Q: What are the two proteins, and how does the starting design sit?

The target is a MORN repeat protein from Paramecium primaurelia: MGNCTTENLQQYENVEFTEGDTYEGEMENGFAEGWGIYTRKNGDQYIGWWHNGFQHGIGKEIFADKTEYEGTFVEGKKHGKGKITFPNGSSYEGHFQKDSFSGEGVYIYPNGMKLIVWQVDQQQKRRQCIDCI

The starting binder is a nanobody: EVQLQASGGGFVQPGGSLRLSCAASGATSGALIGGWFRQAPGKEREFVSAIALFLGETHYYADSVKGRFTISRDNSKNTVYLQMNSLRAEDTATYYCAWIAKDSSGIVRQYWGQGTQVTVSS

A model of the two together, with the target as the first chain:
């Protein structure tokens, strides 16, 4: 038998959960997989790609407080290239690892001042090099 | 709100090409992602391609269309294109464009266009 007997379970769904969260997008085997929008009851949203029920690949988070992140996700966490914008108008654009700023980036204050940020060794998850005017 | 008009479908022989267009109108300033899905008779709607309009424009393709289809955007218009080359019989489907955008309240919604038929047959 040359054909795989695996059933194609990927579907495009529009789901409302008992907690009031919703999901519209692709699903496979009951998990978010592919393109989808998740909206939490409090108004937080994730828009983008999913793998095995986790945010994965390119996506955007929009929080009820108007914080926004756009960039890459791995296993539900900000990872790789991204940009986060805060309600006060400040932003960071650069690299992330497990939801934290990592590697190189630029932080922009609400007044437009820039701070060049990078991590200089593997032991310093929070060390940043500051280059401000 | 956002209104989508899909066009460019048609009848083509295997190996041929078609170009689909998805024009968006209305409140389009909050656009985030434009893309294409398809649905063949008796099958589920499946992802084809998308272009993310944030983080420097990123292109996505389903494995079944990589190398044959190209998604692009017209910067002077709110239009997303799907260039479909080397078409095969299994590409026969109704193609739907989708647009993900913020509405006037800042809530992200997914909008669908009417389908356009692509038929690949010898």
């Amino acid at each position: 038998m040359g054909n795989c007997t695996t059933e194609n379970l990927q579907q495009y769904e529009n789901v409302e959960f008992t907690e009031g969260d919703t999901y519209e997008g692709e699903m496979e085997n009951g998990f978010a997989e592919g393109w989808g929008i998740y909206t939490r009851k409090n108004g937080d949203q994730y828009i983008g790609w999913w793998h095995n029920g986790f945010q994965h690949g390119i996506g955007k988070e929009i929080f009820a407080d108007k914080t926004e992140y756009e960039g890459t996700f791995v296993e539900g966490k900000k990872h790789g290239k991204g940009k986060i914008t805060f309600p006060n108008g400040s932003s960071y654009e650069g690299h992330f690892q497990k939801d934290s700023f990592s590697g190189e980036g630029v932080y922009i204050y609400p007044n437009g001042m820039k701070l060049i940020v990078w991590q200089v060794d593997q032991q310093q998850k929070r060390r940043q090099c500051i280059d401000c005017i | 709100e956002v209104q989508l008009q899909a066009s460019g479908g048609g009848f083509v022989q295997p190996g041929g090409s078609l170009r689909l267009s998805c024009a968006a109108s209305g409140a389009t300033s909050g656009a985030l992602i434009g893309g294409w899905f398809r649905q063949a008779p008796g099958k589920e709607r499946e992802f084809v391609s998308a272009i993310a309009l944030f983080l420097g424009e990123t292109h996505y393709y389903a494995d079944s269309v990589k190398g044959r289809f190209t998604i692009s955007r017209d910067n002077s218009k709110n239009t997303v294109y799907l260039q479909m080359n080397s078409l095969r019989a299994e590409d026969t489907a109704t193609y739907y464009c989708a647009w993900i955008a913020k509405d006037s309240s800042g809530i992200v919604r997914q909008y669908w266009g009417q389908g356009t038929q692509v038929t690949v047959s010898s």

A: The structures, like the direction of every binding change, are computed predictions that no measurement has confirmed. Residues are numbered sequentially along each chain, not by an antibody scheme.

The nanobody lies across the target's strands. Its Ile33, Phe47 and Ala50 gather around target Trp35 and Trp49, while framework residues Phe37 and Trp112 meet target Tyr12. In the CDR2 loop, Phe54 and Leu55 cover the strands around target Gly59 and Gly71. From CDR3, Gln110 hydrogen-bonds to target Tyr12 and Trp35, and Lys102 forms a salt bridge with target Glu68.

Q: As a first step, does Phe54Tyr make the nanobody bind better?

A: No, it is predicted to bind far worse. Phe54 rests against target Ile58, Gly59, Lys60 and Glu70, whereas the variant has no reliable placement. Tyrosine adds only a hydroxyl, which may find neither room nor a hydrogen-bond partner there. The starting sequence remains the working design.

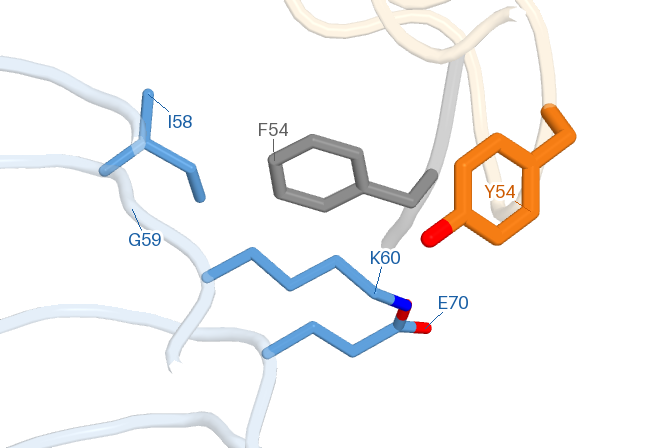
Phe54Tyr laid onto the earlier pose, with the old side chain gray, the new one orange, and target Ile58, Gly59, Lys60 and Glu70 blue. In every panel, a dashed line is a polar contact in that particular model; the discussion ignores those that don't recur across predictions.

Q: Is the variant with Leu32Pro, Leu55Val, Ile107Val and Arg109Leu a weaker or stronger partner?

A: Much weaker, the predictions suggest. Originally Leu32 touches target Lys60, Leu55 covers target Glu70, Gly71, Lys81 and Gly82, and the other two only graze the surface. No convincing complex emerges afterward. Proline could distort CDR1 and valine could fall short of leucine's reach, but no single mutation can be blamed.

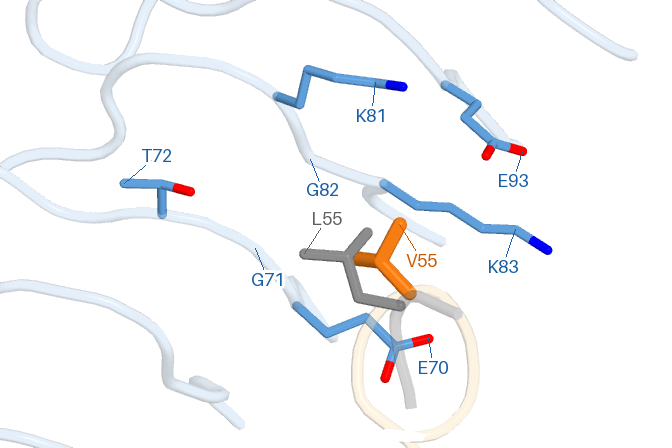
Leu55Val beside target Glu70, Gly71, Lys81 and Gly82.

Q: True or false: with Val108Leu, the binder no longer binds as well as the working design.

A: True, predicted binding falls sharply. Val108 leans on target Ile47 while its backbone hydrogen-bonds to target Gln45. The leucine variant cannot be placed with confidence, perhaps because a longer side chain pushes that backbone away from its partner.

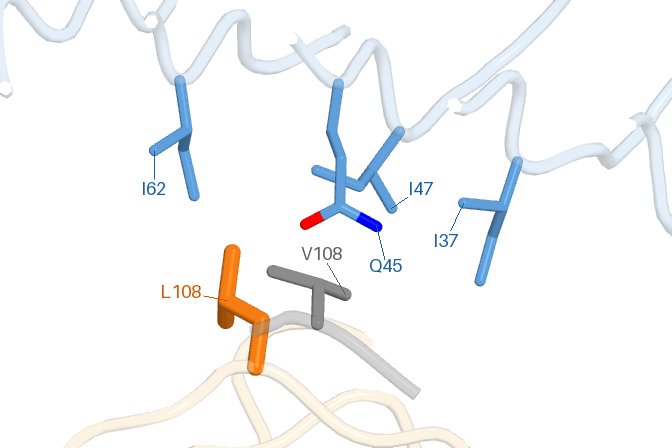
Val108Leu laid onto the earlier pose, near target Ile37, Gln45, Ile47 and Ile62.

Q: Does Ile33Leu improve binding?

A: No, modelled binding is far worse. Ile33 in CDR1 sits against target Trp35 and Trp49, and with leucine there is no dependable binding arrangement. The two side chains match in size and are both hydrophobic, so where they branch probably matters here.

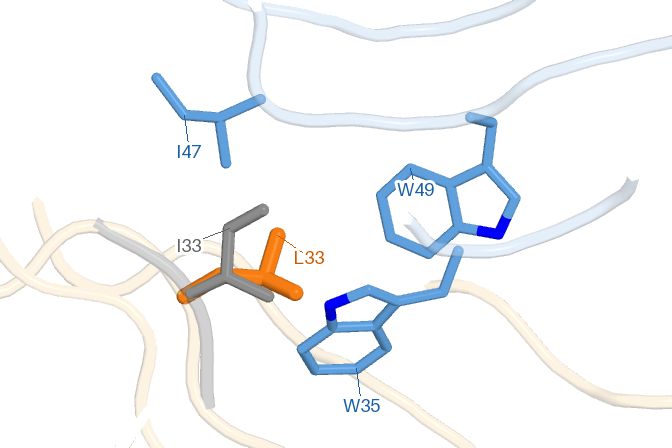
Ile33Leu laid onto the earlier pose, beside target Trp35, Ile47 and Trp49.

Q: Does Leu55Phe give a weaker or stronger partner?

A: Much stronger, by prediction. Phenylalanine keeps leucine's contacts with target Glu70, Gly71, Lys81 and Gly82, reaches target Lys83 and Glu93, and adds a hydrogen bond from its backbone to that same Glu70. Glycines lack side chains, so they plausibly leave a flat floor that suits a ring. Elsewhere, binder Gln110 picks up target Glu24. Phe55 enters the working design.

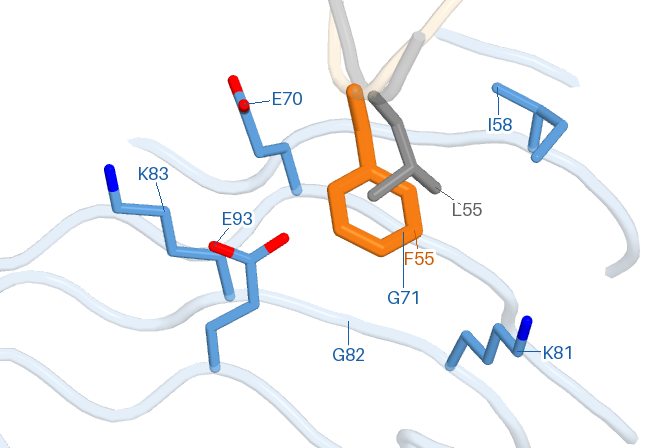
Leu55Phe among target Glu70, Gly71, Lys81, Gly82, Lys83 and Glu93.

Q: True or false: Leu32Gly with Ala52Tyr leaves binding below that of the new working design.

A: True, it is computed to be far below, with no trustworthy pose. Glycine removes the side chain that meets target Lys60, while tyrosine adds a large ring where Ala52 just brushes target Trp49 and Ile58. Lost packing or crowding could each be responsible.

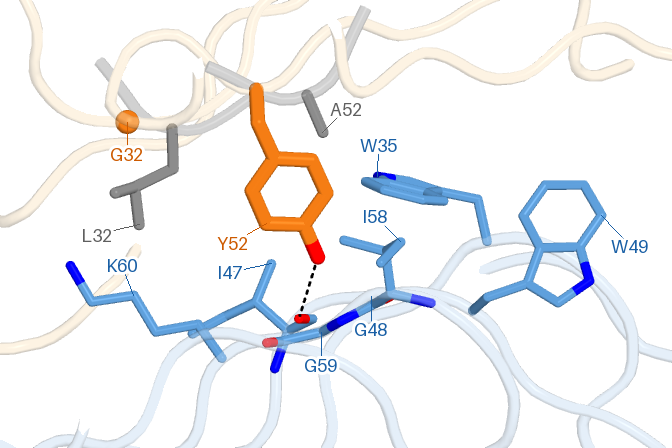
Ala52Tyr and Leu32Gly near target Trp49, Ile58 and Lys60.

Q: Do Leu32Phe, Gly34Asp, Phe54Trp and Arg109His together make it bind better?

A: No, expected binding drops steeply. The new rings at 32 and 54 keep their predecessors' partners, while positions 34 and 109 lose faint contacts with target Trp35 and Ile37. Binder Ile33, Phe47 and Ala50 each lose a contact, though others form. These modest shifts do not readily explain so large a drop.

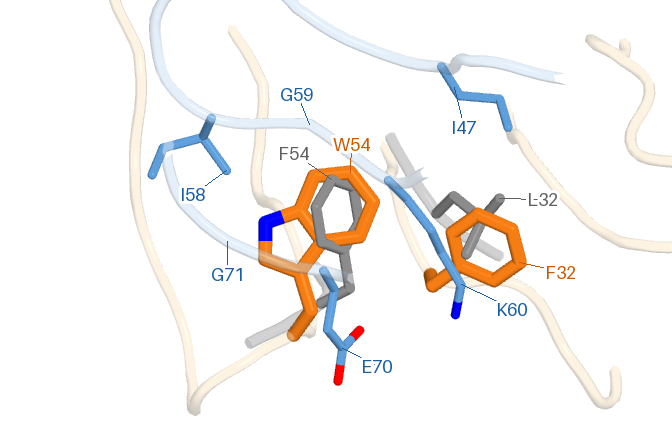
Phe54Trp and Leu32Phe beside target Ile58, Gly59, Lys60 and Glu70.

Q: Is the variant with Ala31Val and Gln110Trp weaker or stronger?

A: Stronger, it appears from the predictions. Trp110 gives up glutamine's hydrogen bonds to target Tyr12 and Trp35, but spreads over target Tyr12, Glu24, Gly25, Trp35 and Ile37 and hydrogen-bonds to the Glu24 backbone. Nearby, binder Trp112 gains a hydrogen bond to target Tyr12, and binder Phe37 loses some packing. Position 31 has no lasting contact either way, so Trp110 is the likelier cause, though this step does not isolate it. Both mutations carry forward.

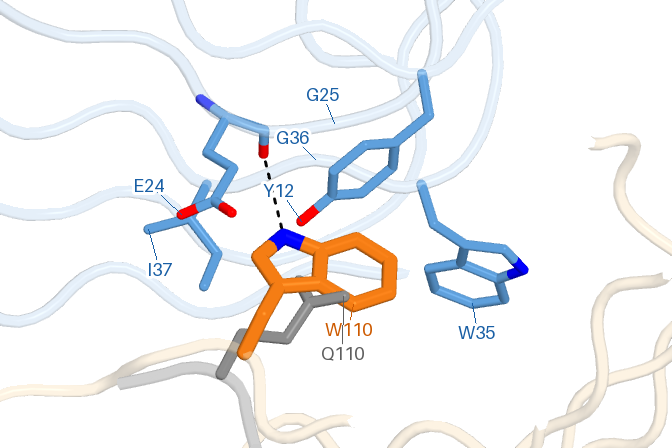
Gln110Trp with target Tyr12, Glu24, Gly25, Trp35 and Ile37.

Q: True or false: Val108Ala costs the working design some binding.

A: False, it is predicted to bind about as well. Alanine retains the backbone hydrogen bond to target Gln45 and the contact with target Ile47. Given the leucine result, this position seems to accept shrinking more readily than growing. Without a clear gain, the working design keeps valine.

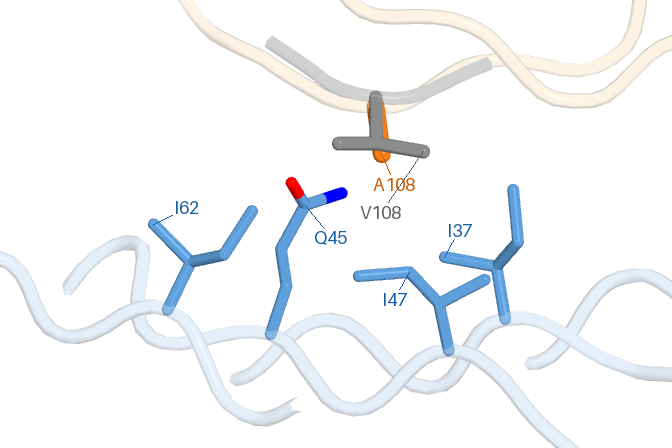
Val108Ala near target Ile37, Gln45, Ile47 and Ile62.

Q: Does Ile100Arg help the nanobody bind?

A: No, computed binding is far worse. Ile100 lies against target Ile37 and Ile47, and the arginine variant finds no reliable pose. A long, charged side chain is probably hard to bury against those two hydrophobic residues.

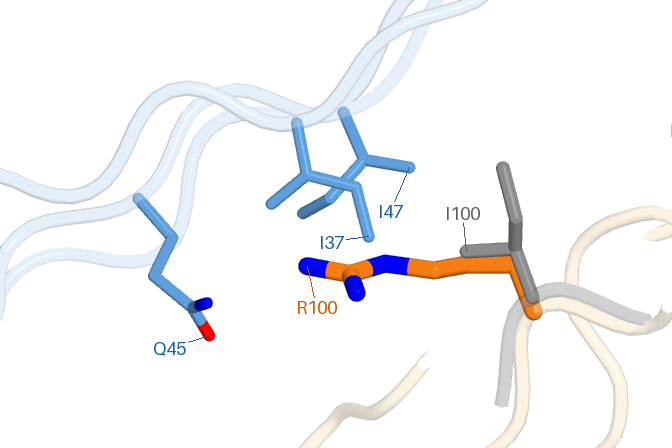
Ile100Arg laid onto the earlier pose, near target Ile37, Gln45 and Ile47.

Q: With Phe55Leu, Ile100Ala, Lys102Arg and Val108Ala, is it a weaker or stronger partner?

A: Stronger, as modelled. Arg102 keeps the salt bridge to target Glu68 and adds packing against target Ile62, although it approaches the like charge of target Lys60. Ala108 preserves valine's contacts. Leu55 lets go of target Ile58 and Lys81, and Ala100 only skims target Ile37 and Ile47, but binder Leu32 and Phe54 now reach that Ile47.

Smaller side chains may let the loops settle differently. Still, no one mutation earns the credit, and undoing Phe55 need not be helpful in itself. All four join the working design.

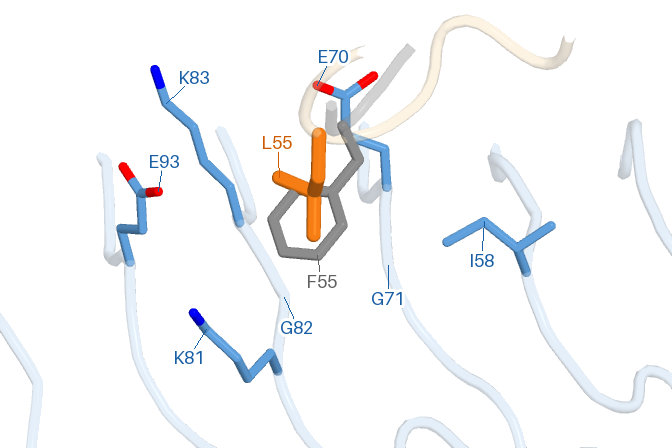
Phe55Leu among target Ile58, Glu70, Gly71, Lys81 and Gly82.

Q: True or false: after Trp110Val, the binder holds the target less well.

A: False, predicted binding is about level. Valine loses the hydrogen bond to the backbone of target Glu24 but still touches target Glu24, Trp35 and Ile37, and binder Ile33 and Ala50 gain contact with target Trp49. Nonpolar packing may therefore matter more here than that bond. The working design retains Trp110.

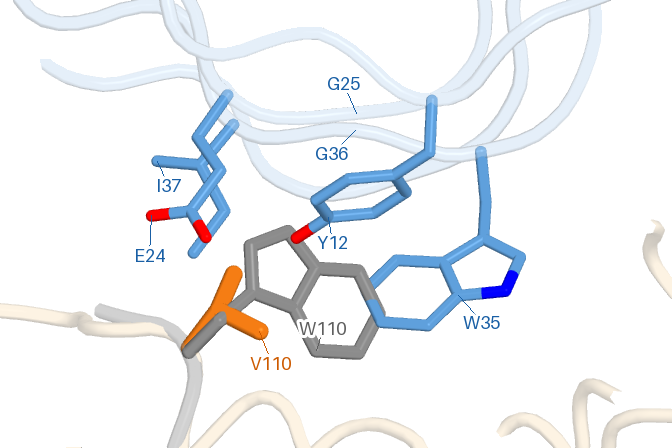
Trp110Val with target Tyr12, Glu24, Trp35 and Ile37.

Q: Does binding go up with Leu32Glu, Leu53Ser, Phe54Leu and Leu55Ile?

A: No, it is expected to go far down. Glu32 forms a salt bridge with target Lys60 but sits near the negative charge of target Glu70. Ser53 loses a marginal contact, Leu54 misses target Ile47 and Lys60, and Ile55 leaves target Gly71 and Gly82. Repulsion and poorer coverage plausibly outweigh the new charge pair.

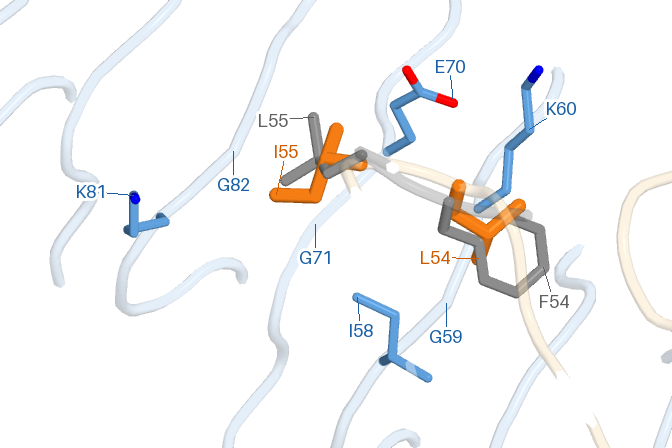
Leu55Ile and Phe54Leu near target Ile58, Gly59, Glu70, Gly71 and Lys81.

Q: Do Phe54Trp, Ala100Tyr, Gly106Leu and Ala108Asn make a weaker or stronger partner?

A: Far weaker in the predictions, with no credible docking. Binder Phe54, Ala100 and Ala108 all border target Ile47, and Gly106 grazes target Gln45. Every replacement is larger, so crowding is a reasonable guess, though their effects cannot be separated.

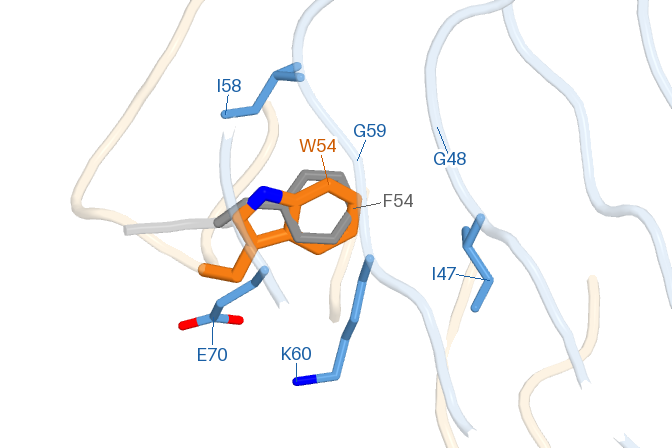
Phe54Trp laid onto the earlier pose, beside target Ile47, Ile58, Gly59 and Lys60.

Q: True or false: Arg109Phe weakens binding relative to the working design.

A: False, computed binding stays about the same. Either side chain makes only glancing contact with target Ile37, which may be why such different chemistry matters so little. Arg109 stays.

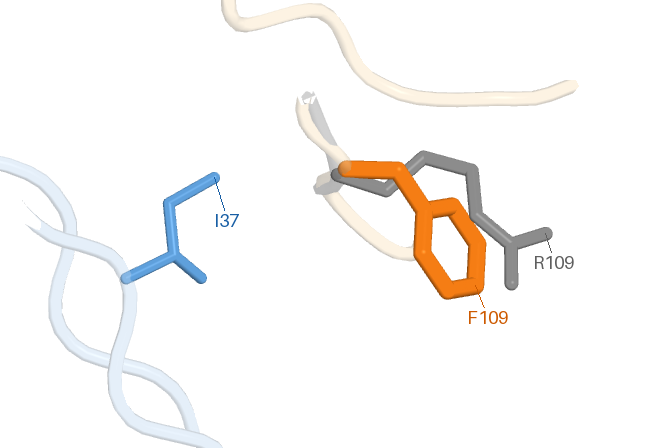
Arg109Phe near target Ile37.

Q: Do Ala50Met, Phe54Arg, Ile107Asn and Ala108Trp improve binding?

A: No, the prediction is far worse, and the pose becomes uncertain. Beforehand, Ala50 and Ile107 lightly touch target Trp35 and Gln45, respectively. Arginine puts a charge where Phe54 covers target Ile47 and Ile58, and tryptophan adds bulk beside the backbone bond to target Gln45. Either could disrupt the fit, but this step cannot tell which mutation does.

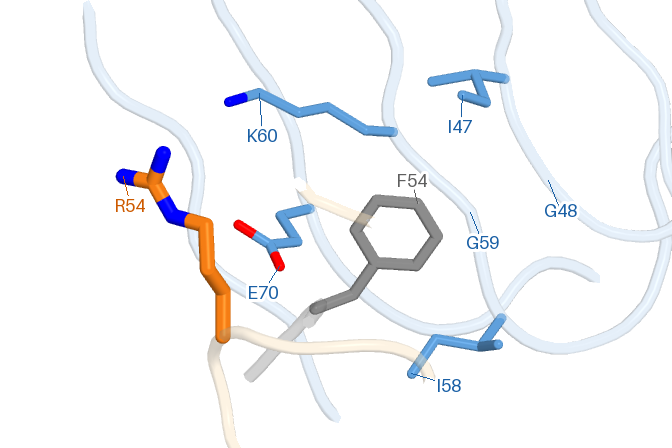
Phe54Arg beside target Ile47, Ile58, Gly59 and Lys60.

Q: Which design comes out best overall?

A: The one carrying Ala31Val, Ile100Ala, Lys102Arg, Val108Ala and Gln110Trp, with position 55 back at leucine. It is predicted to bind far better than the start, through a confidently modelled interface.

Its sequence is: EVQLQASGGGFVQPGGSLRLSCAASGATSGVLIGGWFRQAPGKEREFVSAIALFLGETHYYADSVKGRFTISRDNSKNTVYLQMNSLRAEDTATYYCAWAARDSSGIARWYWGQGTQVTVSS

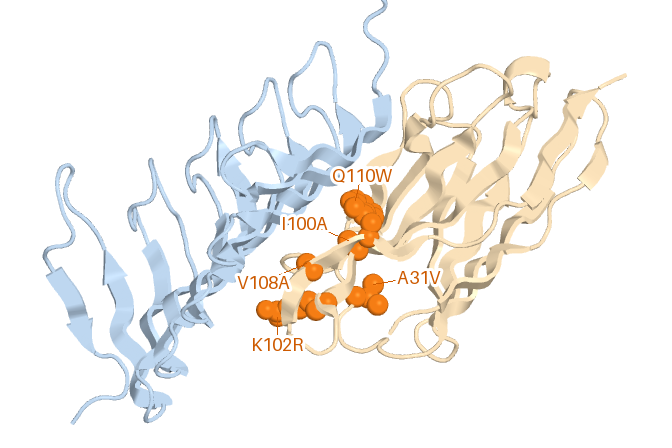
The whole final complex, with the target pale blue, the binder pale orange, and side chains that differ from the start as orange spheres.

Q: So what does this target want from a binder?

A: The predictions favor closely fitted hydrophobic coverage of its strands. Binder Ile33 and the framework aromatics Phe37, Phe47, Tyr60 and Trp112 cover the region around target Tyr12 and Trp35, joined by tryptophan or valine at 110. Binder Leu32 and Phe54 cover target Ile47 and Lys60. Position 55 suits leucine or phenylalanine over target Gly71 and Gly82, with phenylalanine far ahead in the only direct comparison.

In CDR3, they favor a positive residue at 102 facing target Glu68, a small one at 108 that preserves the backbone bond to target Gln45, and alanine or isoleucine at 100. They argue against tyrosine at 54, leucine at 33 or 108, and arginine at 100. Even conservative swaps deserve caution at these packed positions, whereas peripheral position 109 tolerates a drastic one.